# Fitting a minibinder to a redoxin domain

The binder covered a loop-rich surface on a redoxin domain-containing protein from Chitinophagaceae, where aromatic and aliphatic side chains lay among polar ones. All structures and binding outcomes here are computational predictions, and none has been tested experimentally.

Target sequence: MQKLSLLLIASLVFSFSYAQPAVGANAKEISLPNAAGKTISLSSLKGKMVLIDFWASWCGPCRRTVPSLKKIYSAYHSKGFEVYSISLDNDANDWKLAMKEDKISWPSVLDIKGDYAGPWEVNFIPNTFLLDTKGKILAINPSHQELEKMLKDGLK

Starting binder, 64 residues: QDLERIIEVVKKNGGKGLLFIVPAGDDSYDIYLLDGTLIETVDDLEEAEKLFKKYKKELEKYLQ

Structure prediction before any mutation:
Amino acid sequence: MQKLSLLLIASLVFSFSYAQPAVGANAKEISLPNAAGKTISLSSLKGKMVLIDFWASWCGPCRRTVPSLKKIYSAYHSKGFEVYSISLDNDANDWKLAMKEDKISWPSVLDIKGDYAGPWEVNFIPNTFLLDTKGKILAINPSHQELEKMLKDGLK
Amino acid sequence: QDLERIIEVVKKNGGKGLLFIVPAGDDSYDIYLLDGTLIETVDDLEEAEKLFKKYKKELEKYLQ
Repeated sequence: MQKLSLLLIASLVFSFSYAQPAVGANAKEISLPNAAGKTISLSSLKGKMVLIDFWASWCGPCRRTVPSLKKIYSAYHSKGFEVYSISLDNDANDWKLAMKEDKISWPSVLDIKGDYAGPWEVNFIPNTFLLDTKGKILAINPSHQELEKMLKDGLK
Repeated sequence: QDLERIIEVVKKNGGKGLLFIVPAGDDSYDIYLLDGTLIETVDDLEEAEKLFKKYKKELEKYLQ
């Protein structure tokens, strides 16, 4: 009993540490459809600093960050900043309406089945990951002030 | 009560039992289902995480 319990605990801890996205690790591939049904892969954005943004249309705090993120996007997009926006909505129409209301113009995809929320341990939203130009995680949930500083330093 | 309500919403969503913690301001936290249904609001992150794990575990058992 005790030996089996210790092995299970150790195996579980090791699996979580290995599987979890962490600062310094390379981001695992994400491939999801946009509103037109076209698959956009995270790797297609390599060469840019990318903010992965997990959100949902019903998430008030998520929606409230959009005006500030739009200002940052406007300032840094042409310098090599991109947003990879992943909606966790279970209704594609709610997602599309929210994007229209918030006037979101960055790459946006839908994880309708939740295939990435689990492996990325997205238990909170908003939940964001900033990648360097090679796809390595630089920060998890940076404030927009921290984000802007990292973009300024990384995109000369 | 909370479990029964959660199960009813999950059934309406085709059996997807995903949960999310959402900061609600002033050190309070909401627990939502995937469809945006508010399950509970608590004033402590540690309690929110505990409830999240409890509901997630119960939903996984039910959905099996």

The binder's first strand, including F20, I21 and V22, hydrogen-bonded backbone to backbone with target N123 and I125. Its second strand and the following loop met target W58, L88 and N90, while its second helix rested on target N123 and F124. Each mutant was built from, and compared with, the best design so far, called the reference. Replacements were always in the binder.

## 1. Positions 18, 19 and 36

The first mutant combined L to N at position 18, L to T at 19 and G to R at 36. The old residues only grazed target G114, N123 and W58, respectively. It ranked far lower and had no reliable bound pose. Losing two leucines, or a flexible loop glycine, may have disturbed the binder's fold.

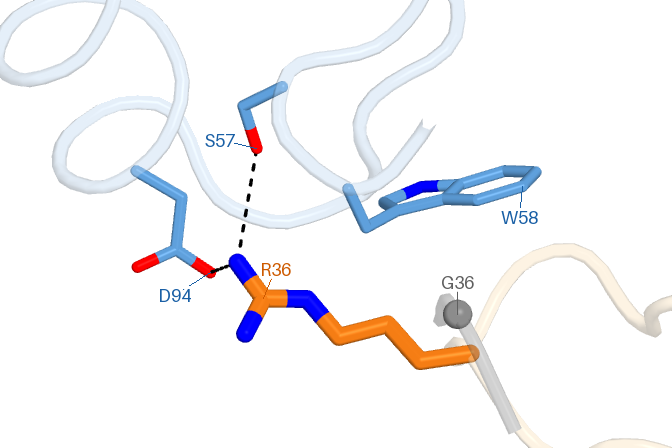
G to R at position 36 with target S57, W58 and D94; close-ups show old side chains in gray, new ones in orange and target residues in blue. Here and below, any dashes link polar atoms that lie close in one sampled model; a bond that most other predictions lack is treated as absent in the text.

## 2. Positions 21, 35 and 52

Next came I to Y at position 21, D to S at 35 and F to Y at 52. I21 made the strand's backbone bonds and lay against target F124, D35 brushed target W58 and N90, and F52 rested on target N123. Predicted binding was reduced. The backbone bonds survived, Y21 also reached N123, and Y52 hydrogen-bonded to it, so the contacts did not explain the decline.

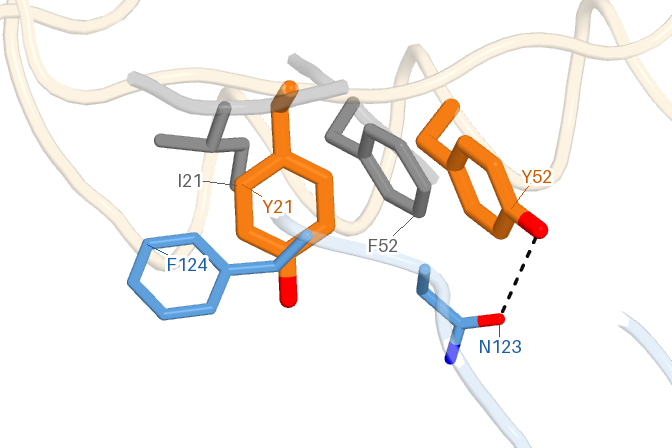
I to Y at position 21 and F to Y at 52, with target N123 and F124.

## 3. Positions 22, 23 and 49

This mutant carried V to Q at position 22, P to M at 23 and E to F at 49. V22 sat against target P61 and I125, P23 skimmed the same area, and E49 touched target F124. It ranked far lower, with no dependable placement. Glutamine may have been too long and polar for valine's hydrophobic site, though any of the three could have contributed.

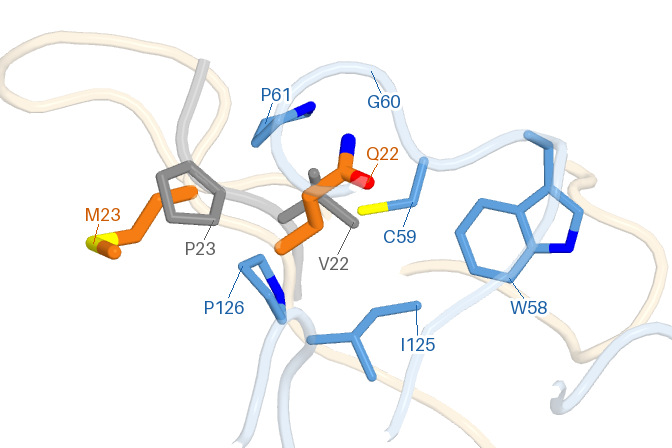
V to Q at position 22 and P to M at 23, with target P61, I125 and neighbors.

## 4. Positions 22, 45 and 52

The replacements were V to A at position 22, L to S at 45 and F to M at 52. The originals contacted target P61 and I125, F124, and N123, respectively. The combination was expected to hurt, and its pose was uncertain. Shrinking several hydrophobic side chains together probably left too little surface to bury.

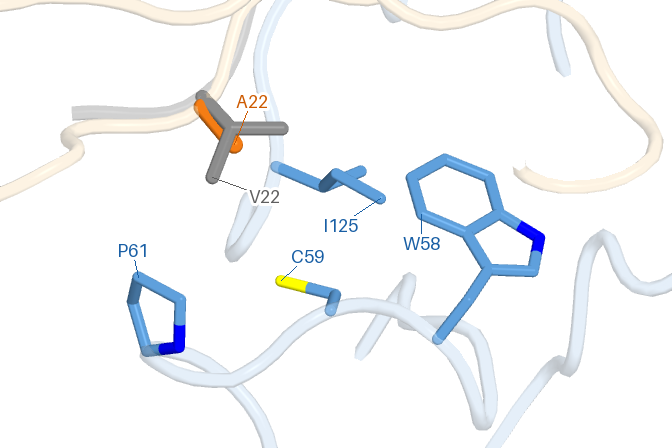
V to A at position 22, with target W58, C59, P61 and I125.

## 5. Position 33

L to K at position 33 altered a second-strand residue that scarcely met target W58. It was predicted to diminish binding sharply, and no convincing complex emerged. With so little target contact to lose, the leucine probably mattered for the binder's own packing, where a charge would be costly.

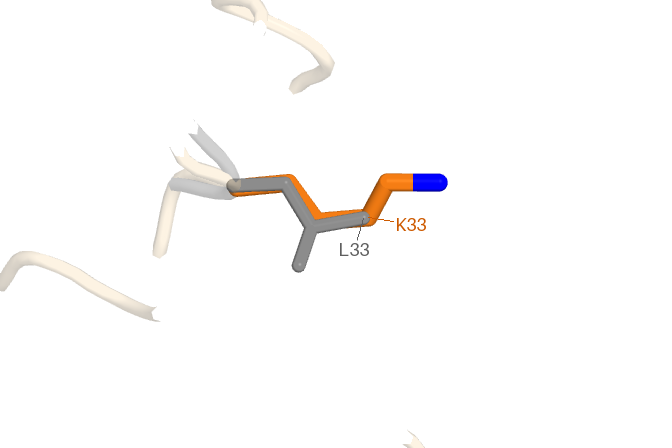
L to K at position 33, with no target residue close enough to be drawn.

## 6. Positions 32, 45 and 52

Here Y to F at position 32 joined L to V at 45 and F to Y at 52. The old side chains leaned on target W58, F124 and N123, respectively. Predicted binding was essentially unchanged, and the reference stayed. All three contacts persisted, Y52 hydrogen-bonded to N123, and binder Y29 reached F124. These sites apparently tolerated similar side chains, which pointed to position 21 or 35 for mutant 2's decline.

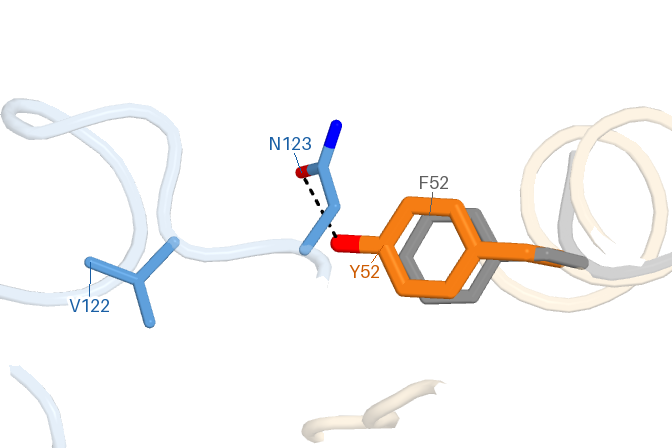
F to Y at position 52, with target V122 and N123.

## 7. Positions 18, 20 and 22

This mutant had L to F at position 18, F to L at 20 and V to I at 22. L18 grazed target G114, F20 nestled against target W58, L88 and I125, and V22 met target P61 and I125. It ranked lower and could not be placed reliably. All three stayed hydrophobic, which suggested that shape also mattered.

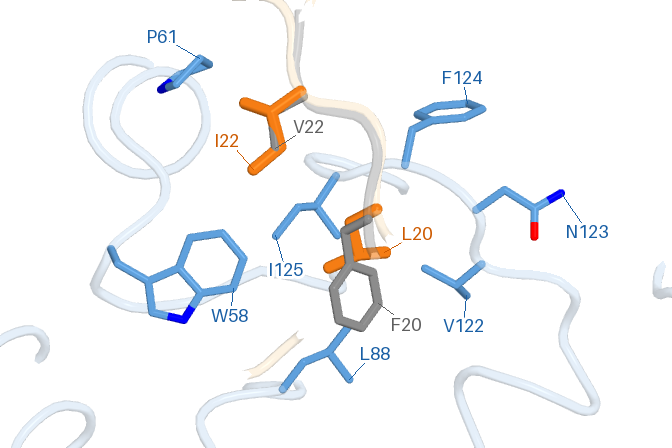
F to L at position 20 and V to I at 22, with target W58, P61, L88, I125 and neighbors.

## 8. Position 35

D to V at position 35 changed a loop residue in slight contact with target W58 and N90. Predicted binding was greatly reduced, with no trustworthy pose. Aspartate often stabilizes turns by bonding to nearby backbone, which valine's side chain cannot do, so the loop may have lost its shape.

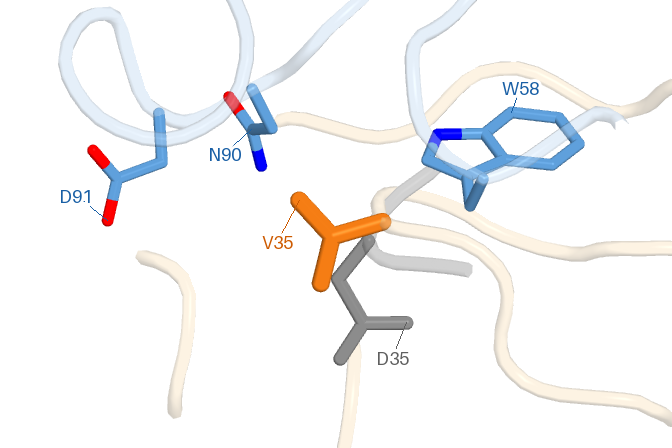
D to V at position 35, with target W58, N90 and D91.

## 9. Positions 20, 23 and 40

F to I at position 20 came with P to E at 23 and E to K at 40. F20 lay on target W58, L88 and I125, P23 skimmed target P61, I125 and P126, and E40 had no lasting contact. The mutant ranked about level and was not kept. I20 left L88 but reached target V122, N123 and F124, while E23 touched F124 and made a backbone bond to I125. Gains and losses may have balanced.

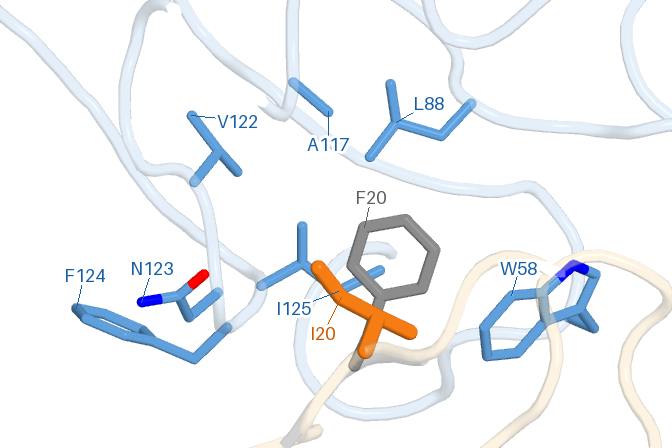
F to I at position 20, with target W58, L88 and V122 through I125.

## 10. Position 35

D to R at position 35 reversed the charge at the fringe of target W58 and N90. This was expected to hurt badly, and the pose was unresolved. Although acidic target D91 was nearby, a long, positive side chain apparently could not take over aspartate's role.

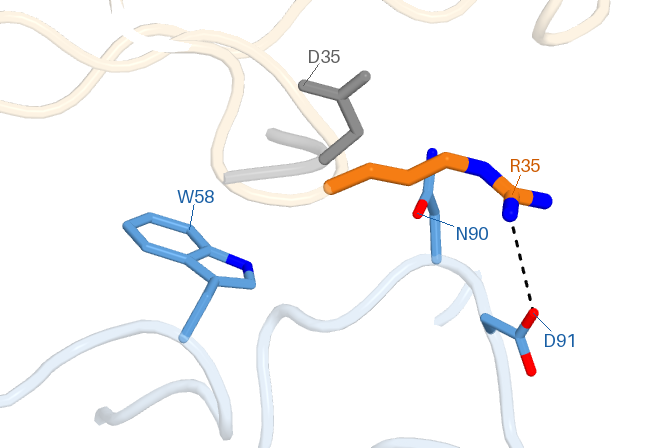
D to R at position 35, with target W58, N90 and D91.

## 11. Position 35

D to E at position 35 lengthened that same lightly contacting side chain by one carbon. The mutant ranked lower. E35 settled against target N90, and binder K16 and F20 gained contacts with target K113 and V122, respectively. Charge alone therefore seemed insufficient, and aspartate's short reach probably mattered too.

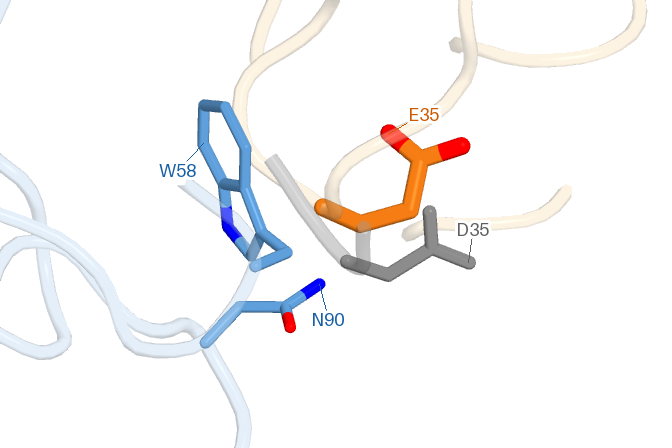
D to E at position 35, with target W58 and N90.

## 12. Positions 21, 32 and 35

The replacements were I to W at position 21, Y to W at 32 and D to N at 35. I21 paired with the target backbone and touched F124, Y32 rested on target W58, and D35 brushed W58 and N90. Predicted binding fell steeply, leaving no credible pose. The tryptophans may have crowded the interface, but losing D35 could have been enough.

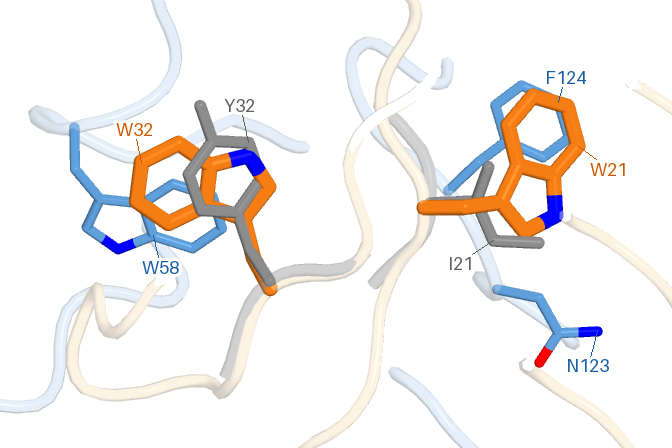
I to W at position 21 and Y to W at 32, with target W58, N123 and F124.

## 13. Position 34

L to A at position 34 trimmed a loop residue that pressed on target L88 and N90 and hydrogen-bonded through its backbone to target W58. The mutant ranked far higher and became the reference. A34 kept the backbone bond but gave up the packing, while binder K16 reached N90 and bonded to the backbones of target L88 and D111. Leucine had probably been too bulky to let the binder settle.

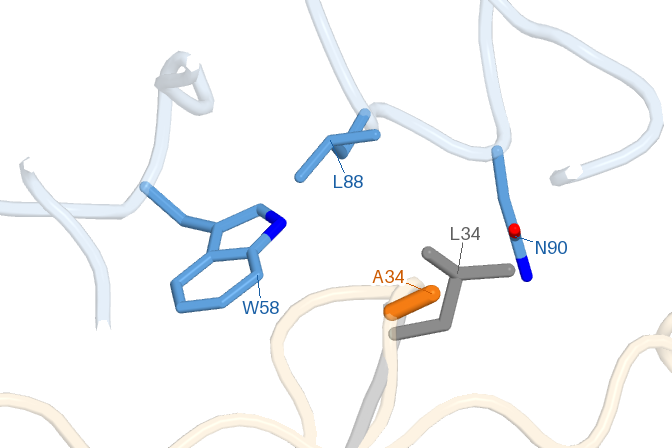
L to A at position 34, with target W58, L88 and N90.

## 14. Positions 21, 35 and 52

This mutant combined I to R at position 21, D to Q at 35 and F to N at 52. The old residues touched target F124, N90 and N123, respectively. Together the replacements were predicted to diminish binding. R21 preserved the strand pairing and N52 bonded to N123's backbone, but binder V22 lost target I125, and binder L45 and E49 lost F124. The helix may have shifted away.

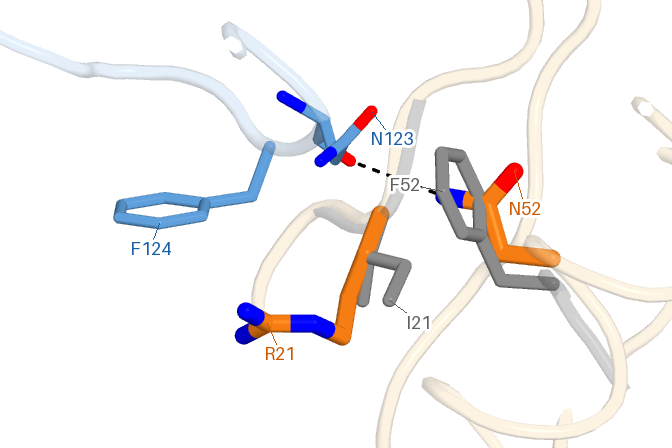
I to R at position 21 and F to N at 52, with target N123 and F124.

## 15. Positions 18, 30 and 34

L to T at position 18 accompanied D to E at 30 and A to S at 34. L18 now lay against target G114, D30 had no regular contact, and A34 held the backbone bond to target W58. Predicted binding was improved, and all three were carried forward in the new reference.

S34 kept that bond and added one to target N90, while binder P23 met target F124. Neither T18 nor E30 steadily touched the target, and the contacts K16 had gained in mutant 13 disappeared. A small hydroxyl suited to N90's amide was a plausible cause, though serine was never tested alone.

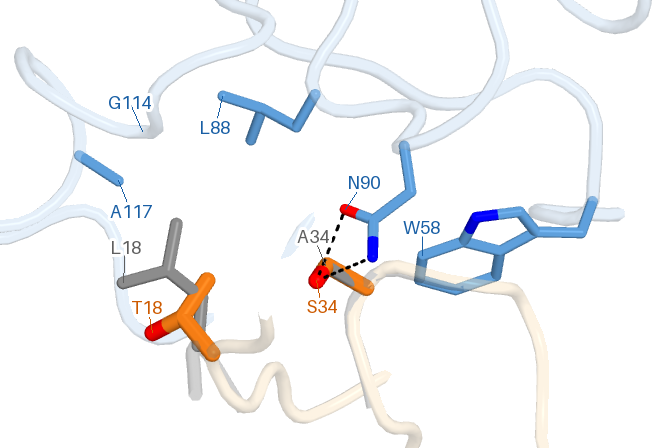
A to S at position 34 and L to T at 18, with target W58, L88, N90, G114 and A117.

## 16. Position 45

L to K at position 45 put a charge on a helix residue touching target F124. The ranking barely moved, and the reference stood. K45 still touched F124, presumably using its hydrocarbon stem in leucine's place.

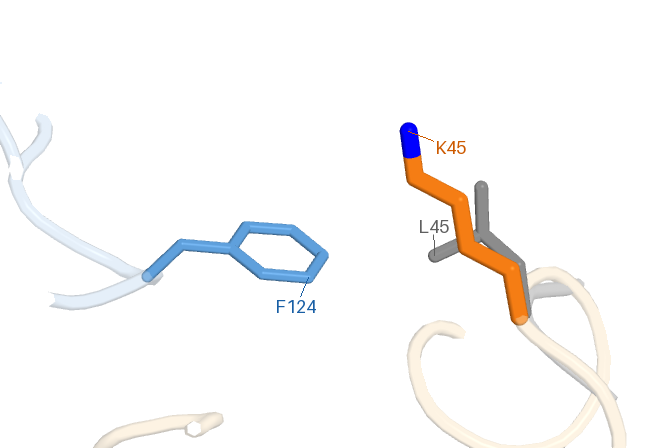
L to K at position 45, with target F124.

## 17. Positions 14, 15 and 32

The replacements were G to D at position 14, G to I at 15 and Y to R at 32. Neither glycine had a lasting contact, while Y32 lay on target W58. The combination was expected to hurt. R32 stayed on W58 and I15 reached target N90, but binder V22 traded target C59 for W58, and P23 lost target F124. Losing loop flexibility or the aromatic ring may have altered the fit.

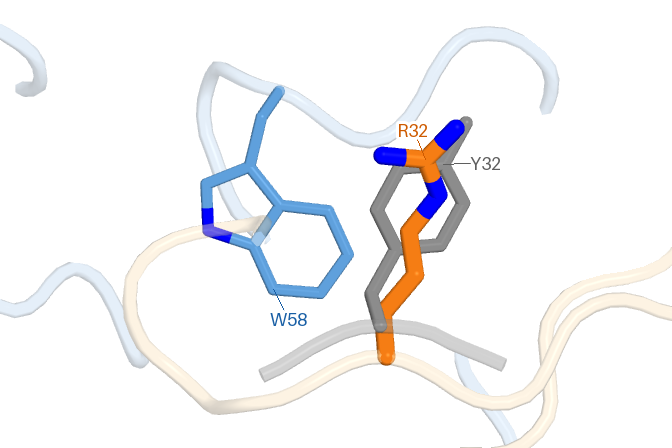
Y to R at position 32, with target W58.

## 18. Position 49

E to L at position 49 made another neighbor of target F124 hydrophobic. Predicted binding was about the same, so the reference was retained. L49 touched F124, and binder K56 bonded to target N123. Glutamate's carbon chain may already have supplied enough packing.

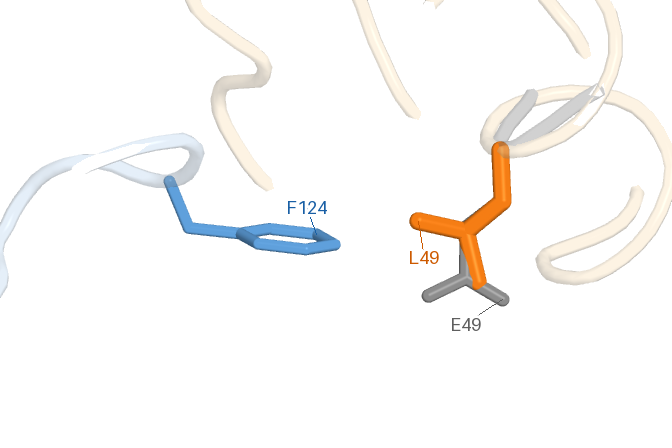
E to L at position 49, with target F124 and the old binder laid onto the new pose.

## 19. Positions 15, 25 and 32

This mutant paired G to I at position 15 and G to D at 25 with Y to R at 32. Of the old residues, only Y32 steadily touched the target, at W58. The mutant ranked far lower. R32 kept that contact and D25 formed a salt bridge with target R64, but binder V22 again traded C59 for W58, and E49 lost target F124. The replacements shared with mutant 17 were suspects, though neither was isolated.

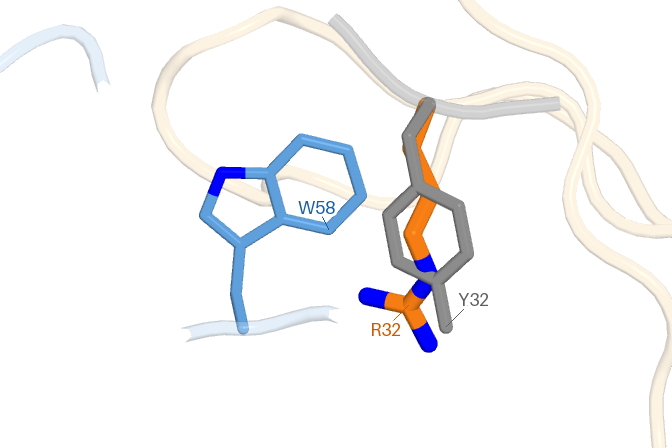
Y to R at position 32, with target W58.

## The final design

Mutant 15 was the best overall, ranking far higher than the start with a confidently modeled interface. It differed by L to T at position 18, D to E at 30 and L to S at 34.

Final sequence: QDLERIIEVVKKNGGKGTLFIVPAGDDSYEIYLSDGTLIETVDDLEEAEKLFKKYKKELEKYLQ

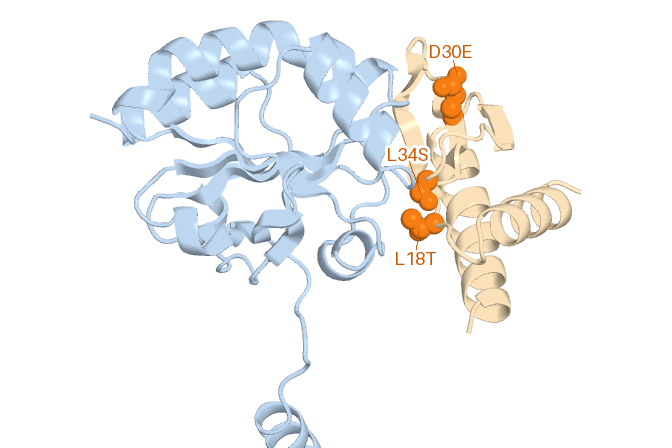
The final complex, with the target in pale blue, the binder in pale orange and side chains that differ from the start as orange spheres.

## What this target wants

The predictions favored a binder strand paired with target N123 and I125 and carrying hydrophobic side chains: F20 against W58, L88 and I125, I21 against F124, and V22 against C59, P61 and I125. They also favored an aromatic residue at binder position 32, beside target W58, although that preference was never isolated.

The clearest predicted gain came from a small residue at binder position 34, with its backbone bonded to target W58 and, in the best design, a serine hydroxyl reaching N90. Binder positions 45 and 49 accepted either charged or aliphatic side chains against target F124, and position 52 accommodated phenylalanine or tyrosine against N123.

The predictions argued against leucine's bulk at binder position 34, lysine at 33 and every tested substitute for D35. Mutants that changed V22 or removed glycines also ranked lower, though always with other replacements. An added hydrogen bond or salt bridge did not by itself ensure better predicted binding.